The target is an Hpt domain protein from Collimonas.

Target sequence: MFLKHSYNDKSVFVDLCKLFLQVGGEQFARLKSAVQAGNVSATTQECHALKGTLLISGADAAVRLLDQIEIEFNRKKRVCTTEKIIELQNEIMLTLDEVRDFLVELESLELQY

Starting minibinder sequence: SFFSLKKKAFARIEELKEEIEEISSNGNISDKVKRKLDFIIEFLEAFLKDGFLSEDTLIQILRVLEKVQKLIDPAAKQ

A model of the two together, with the target as the first chain:
């Protein structure tokens, strides 16, 4: 096992958490704008991008909501409700808060090592 | 440029995928280590598929790819 005790491993993990916060926040902001504009193509693209990011982090509830948004758009132009977008926002904010808390802990430990 | 940085990042990902498969097939890393490496690469690749990444984000991705390369260099040297 080459990676289990290396501080270089922790440094990669810290960088991944920072990227997740930055990219996930940008993707969600773009999804909100696309839904507000009623842009079906952009909404589908942003759902794919955000789902890809969230699947890796294990945010299953948020991924299921994104699947529902895509299905509604693909099946028969069902309008994604404001309530569903708010629910998705809440689940994504929880995920980002967890990643942010983890990042703060890792940065503190890395500096001491 | 932004477009050239994105192409560079994708090329680095493909090179790392090939190298990870090689060192795994040679028995130089365990299945658990391979899964961690695959997770890291898949994570970075998912970010790159986003068409609206900033140049700063692309530079950070390239930096992480270099760190991953350094993590696997000992196993690649045998």
């Amino acid at each position: 096992m080459f990676l289990k005790h290396s501080y270089n491993d922790k440094s990669v993990f810290v960088d991944l958490c920072k990227l997740f916060l930055q990219v996930g926040g940008e993707q969600f902001a773009r999804l909100k704008s696309a839904v507000q504009a009623g842009n079906v193509s952009a909404t589908t693209q942003e759902c794919h991008a955000l789902k890809g990011t969230l699947l890796i982090s294990g945010a299953d509830a948020a991924v299921r909501l994104l699947d529902q948004i895509e299905i509604e758009f693909n099946r028969k132009k069902r309008v994604c409700t404001t309530e569903k977008i708010i629910e998705l926002q809440n689940e994504i904010m929880l995920t980002l808060d967890e990643v942010r808390d983890f990042l703060v802990e890792l940065e503190s430990l890395e500096l001491q090592y | 440029s932004f477009f050239s940085l994105k192409k560079k990042a994708f090329a680095r990902i493909e090179e790392l995928k090939e190298e990870i498969e090689e060192i795994s097939s040679n028995g130089n890393i365990s299945d658990k280590v391979k899964r961690k490496l695959d997770f890291i690469i898949e994570f970075l690749e998912a970010f790159l598929k986003d068409g609206f990444l900033s140049e700063d984000t692309l530079i950070q991705i390239l930096r992480v790819l270099e760190k991953v390369q350094k993590l696997i260099d000992p196993a690649a040297k045998q």

All structures described here, and all gains, losses and neutral effects, are computed rather than measured.

## Variant 1

Problem: What do V33A and F39I, both in helix 2, do to the starting binder?

Solution: The pair is predicted to be neutral, so the starting design remains the current lead. A33 loses valine's contact with target L3, and position 39 trades target I56 for F102. Binder Q60 gains a hydrogen bond to target Q22, which may offset the losses.

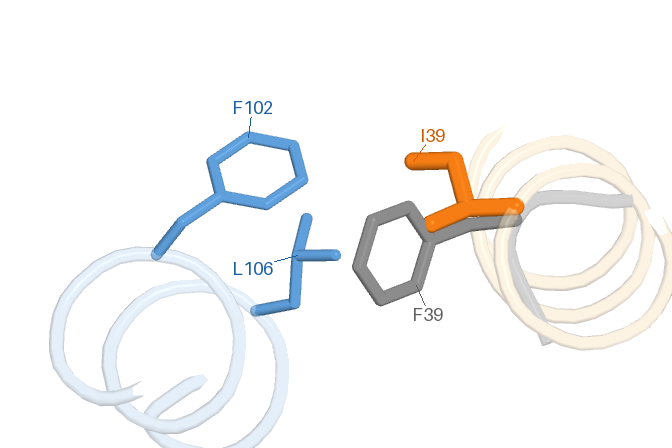
F39I near target F102 and L106, with the old side chain gray, the new one orange and target residues blue. Dashes in these pictures mark polar contacts in a single prediction; the description keeps to bonds found in a majority of the models.

## Variant 2

Problem: How does the binder fare with F47K (helix 2), D50V and F52M (the following loop), and A75G (helix 3)?

Solution: These replacements are expected to hurt badly and are dropped. No reliable complex emerges. In the current lead, F47 rests against target L19, F20, V23 and T53, while D50 forms a hydrogen bond with target Q27 and a salt bridge with R30. Lysine plausibly clashes with the first site's nonpolar character, and valine can make neither bond, but no single replacement can be blamed.

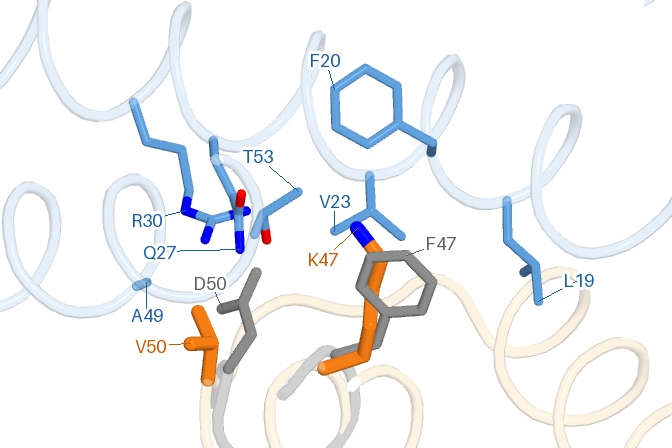
F47K and D50V, laid onto the earlier pose, near target L19, F20, V23, Q27 and R30.

## Variant 3

Problem: What happens with F52G in the binder's loop?

Solution: F52G is predicted to be beneficial and becomes the current lead. The ring that leaned on target R30 gives way to a backbone hydrogen bond with that arginine. The binder also resettles, bringing its F43 against target S57 and its Q60 to target Q22. Small, flexible glycine probably lets the backbone approach R30.

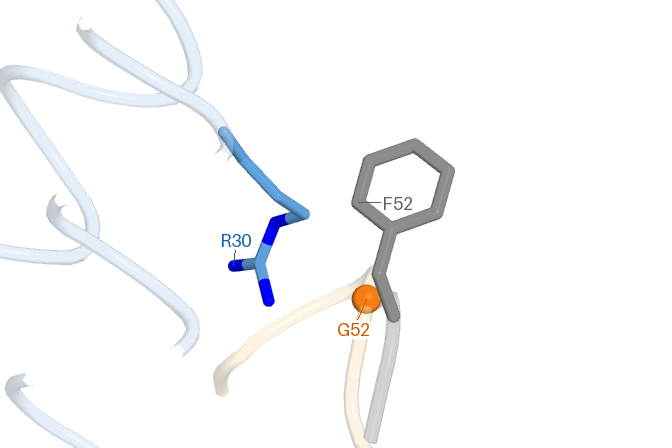
F52G beside target R30.

## Variant 4

Problem: What is the effect of E42K in helix 2 with D50E in the loop?

Solution: This variant is expected to be a weaker binder and is set aside. Position 42 gives up only a marginal contact with target I56. E50 keeps aspartate's charge but loses the bonds to target Q27 and R30, perhaps because it is too long.

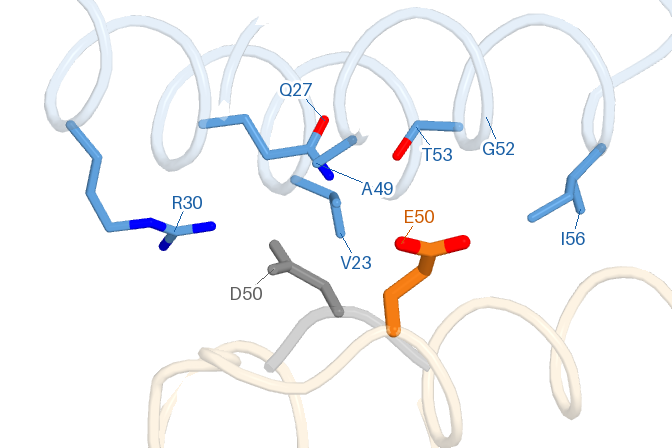
D50E near target Q27, R30, A49, G52 and T53.

## Variant 5

Problem: How do K36Y, A46H and F47Q in helix 2 combine with V64D in helix 3?

Solution: The set is predicted to be strongly deleterious, leaving the current lead unchanged. With no dependable model of the complex, only the old contacts offer clues. Polar glutamine replaces F47 on a largely hydrophobic patch, and D64 could put a negative charge beside target D15. Bulkier residues may also crowd target F13 (from position 36) or G52 and I56 (from 46).

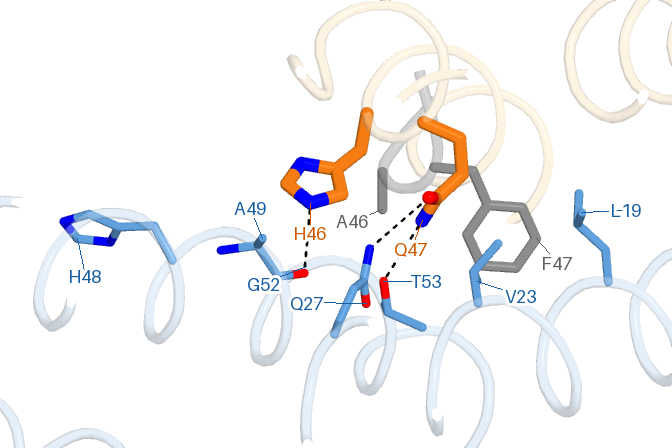
F47Q and A46H near target L19, V23, A49, G52 and T53.

## Variant 6

Problem: What follows from A46V in helix 2 and P74A in helix 3?

Solution: Little difference is expected, and neither is kept. Valine sits more fully against target G52 and I56 than alanine does, and binder S54 gains a hydrogen bond to target E26. However, position 74 leaves target H5 and binder F43 leaves target S57, so the effects may cancel.

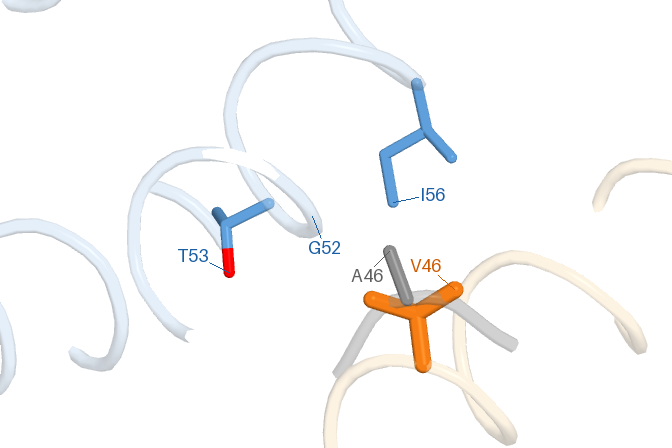
A46V beside target G52, T53 and I56.

## Variant 7

Problem: What does the loop replacement D50E do alone?

Solution: It is expected to hurt severely and is discarded. The binder moves, and glutamate lies against target A49 without aspartate's bonds to Q27 and R30. One extra methylene apparently misplaces the carboxylate. The contacts do not explain why the penalty is milder alongside E42K.

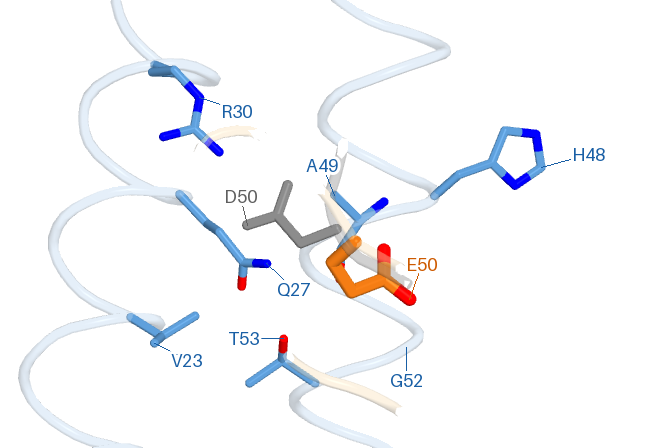
D50E near target Q27, R30 and A49.

## Variant 8

Problem: How does K36P in helix 2 affect the binder?

Solution: A weaker binder is expected, so the current lead stands. Lysine's contact with target F13 disappears, despite gains elsewhere at target V23 and E26. Proline also lacks the backbone NH needed for helical hydrogen bonding and may distort the helix.

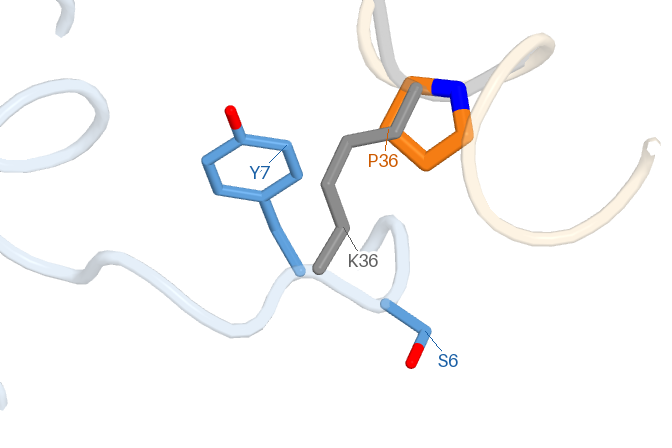
K36P near target S6 and Y7.

## Variant 9

Problem: What comes of S4A (helix 1), K36S and F43L (helix 2), and L71V (helix 3)?

Solution: Together they are expected to help, and all enter the current lead. The binder reseats, with L43 keeping target F20 and I56, leaving S57 and reaching F2 and L16. Binder F39 also meets target L16. S36 retains target F13, V71 only grazes target D9 and V12, and position 4 stays off the interface. Flexible leucine may fit the hydrophobic patch better, though this variant cannot assign credit.

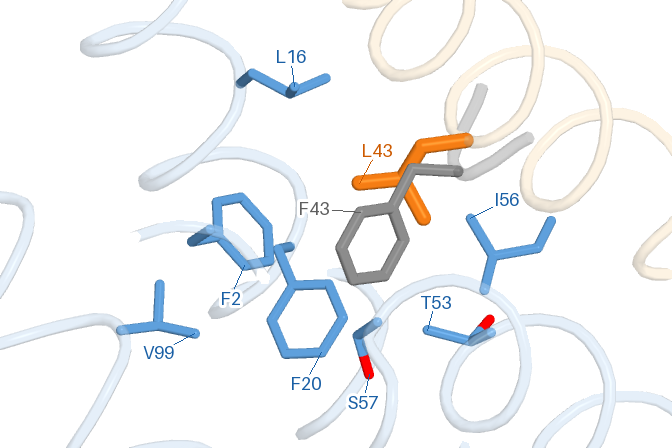
F43L among target F2, L16, F20, I56 and S57.

## Variant 10

Problem: What do D38M and I40V, both in helix 2, change?

Solution: The pair is predicted to be beneficial and is carried forward. V40 touches target V12, F13 and L16 just as isoleucine does, and position 38 has no lasting target contact either way. The contacts therefore explain neither the gain nor which replacement supplies it.

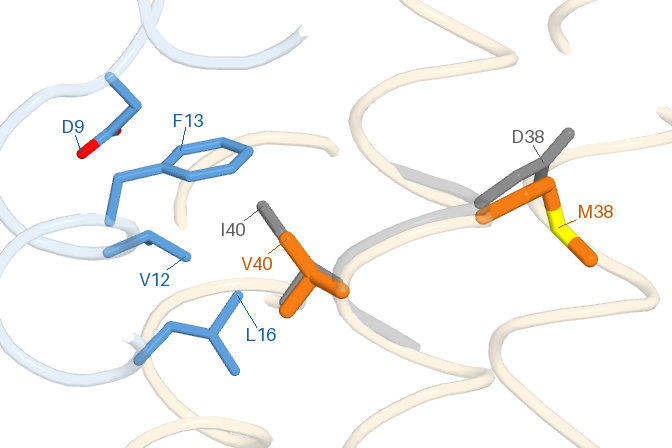
I40V and D38M, shown with target V12, F13 and L16.

## Variant 11

Problem: How does D50E behave in the loop of the current lead?

Solution: It is predicted to be highly deleterious and is not adopted. Glutamate keeps the salt bridge to target R30, but the hydrogen bond to target Q27 goes, as does the one from binder G52 to R30. Charge alone seems insufficient without aspartate's geometry.

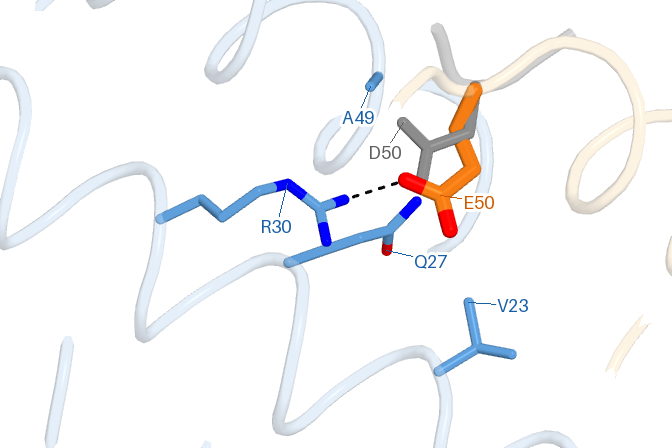
D50E with target V23, Q27, R30 and A49.

## Variant 12

Problem: What results from K32R, E42I, L43A and F47V, all in helix 2?

Solution: This variant is expected to be a much weaker binder and is dropped. Positions 32 and 42 remain peripheral. A43 loses target F2, while V47 keeps V23 but loses L19, F20 and T53. Shrinking both side chains probably leaves the hydrophobic center underfilled.

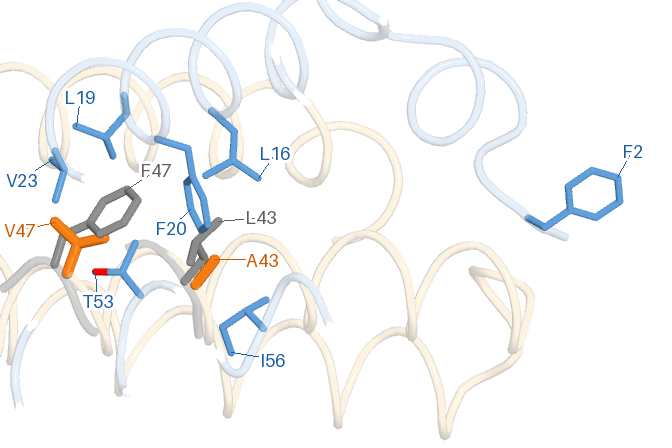
L43A and F47V near target F2, L16, L19, F20, V23 and I56.

## Variant 13

Problem: What if L43F restores the original residue in helix 2?

Solution: The reversal is expected to hurt, so leucine stays. Phenylalanine adds contacts with target T53 and S57, but neighboring binder L44 loses target L16. The rigid ring may disturb the surrounding fit, which supports a contribution from F43L in variant 9.

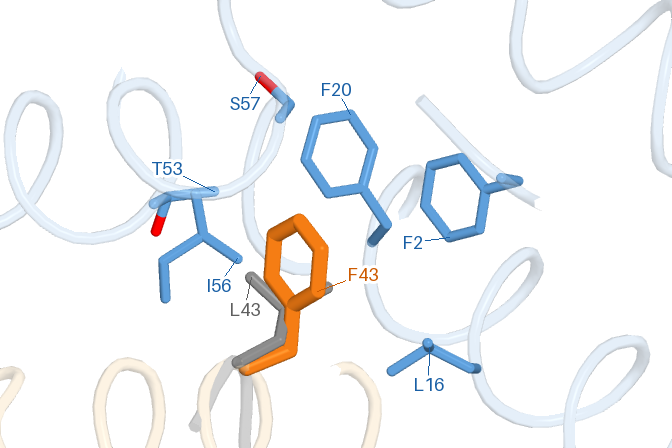
L43F among target F2, L16, F20, T53, I56 and S57.

## Variant 14

Problem: What is the effect of V40E and F47K in helix 2?

Solution: They are predicted to be severely deleterious and are discarded. No trustworthy binding arrangement is found. V40 normally faces target V12, F13 and L16, and F47 covers L19, F20, V23 and T53. Burying charges against these surfaces is probably costly, though the two effects cannot be separated.

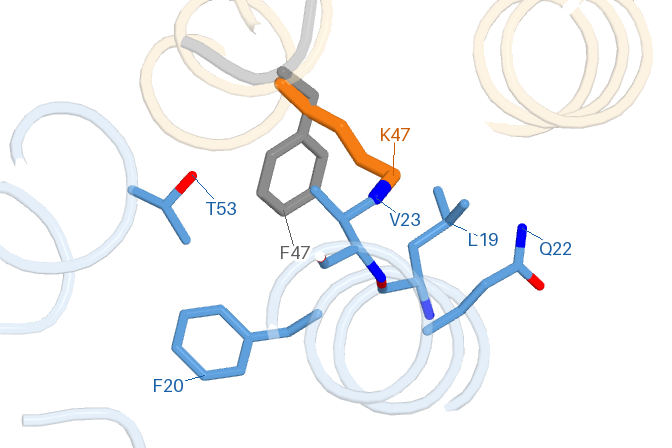
F47K, laid onto the earlier pose, near target L19, F20, V23 and T53.

## Variant 15

Problem: How does the loop respond to D50A?

Solution: Alanine is expected to hurt, and D50 is retained. A50 touches target A49 but cannot bond to Q27 or R30. Hydrogen bonds from binder G52 to target R30 and from binder Q60 to target Q22 also vanish. The penalty is smaller than for D50E alone, perhaps because a short side chain is easier to accommodate.

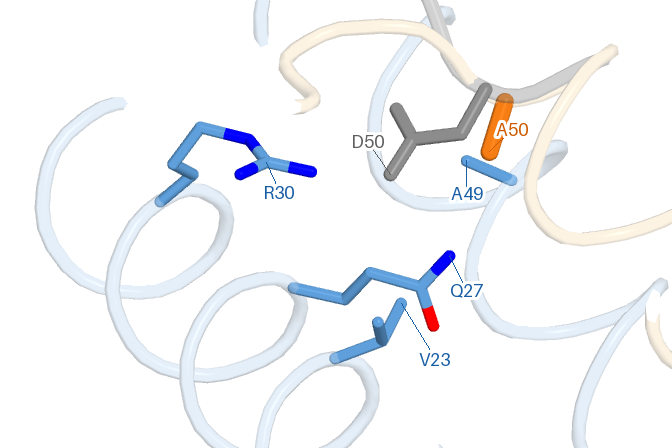
D50A near target Q27, R30 and A49.

## Variant 16

Problem: What does L43A in helix 2 do by itself?

Solution: It is predicted to be deleterious, and the current lead holds. Alanine keeps target L16 and I56 but loses F2 and F20, and binder L44 slips off target L16. New hydrogen bonds to target Q22 and E26 apparently do not compensate. Alanine seems too small here, just as phenylalanine seems too bulky.

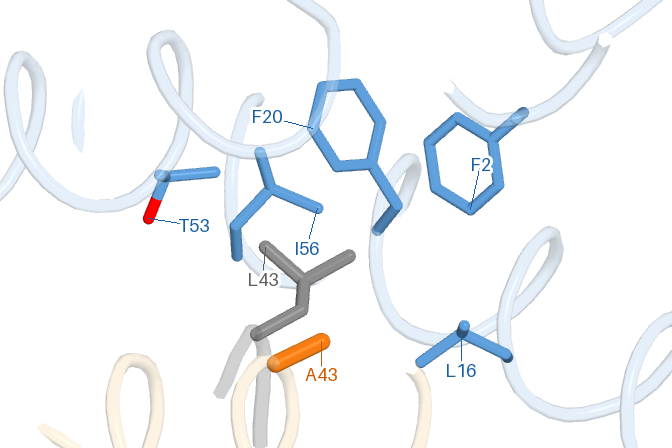
L43A near target F2, L16, F20 and I56.

## What the target wants

The best design is variant 10, carrying S4A, K36S, D38M, I40V, F43L, F52G and L71V. It has a confidently modelled interface and is expected to be a much stronger binder than the start.

Final sequence: SFFALKKKAFARIEELKEEIEEISSNGNISDKVKRSLMFVIELLEAFLKDGGLSEDTLIQILRVLEKVQKVIDPAAKQ

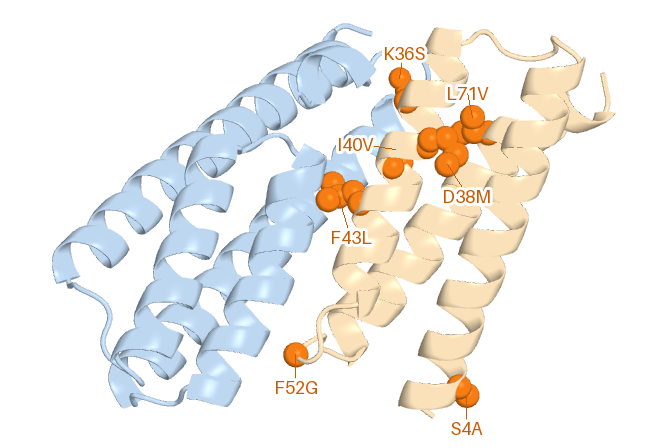
The final complex, with the target pale blue, the binder pale orange and side chains that differ from the start as orange spheres.

The predictions favor a hydrophobic face on binder helix 2, where F39, V40, L43, L44 and F47 cover target F2, V12, F13, L16, L19, F20, V23 and I56. Position 43 prefers leucine to phenylalanine or alanine, and position 40 accepts valine or isoleucine. Position 47 appears to need a large nonpolar side chain, although it is only ever changed alongside other residues.

In the loop, the predictions favor aspartate at 50, bonding to target Q27 and R30, and glycine at 52, whose backbone reaches R30. Helix 3 adds a polar edge that these variants do not test directly: binder T57 and Q60 bond to target Q22, and binder K67 to target S11 and D15.

The predictions argue against proline at binder position 36, glutamate or alanine at 50, and combinations that put charge at 40 or 47 or make 47 small or polar.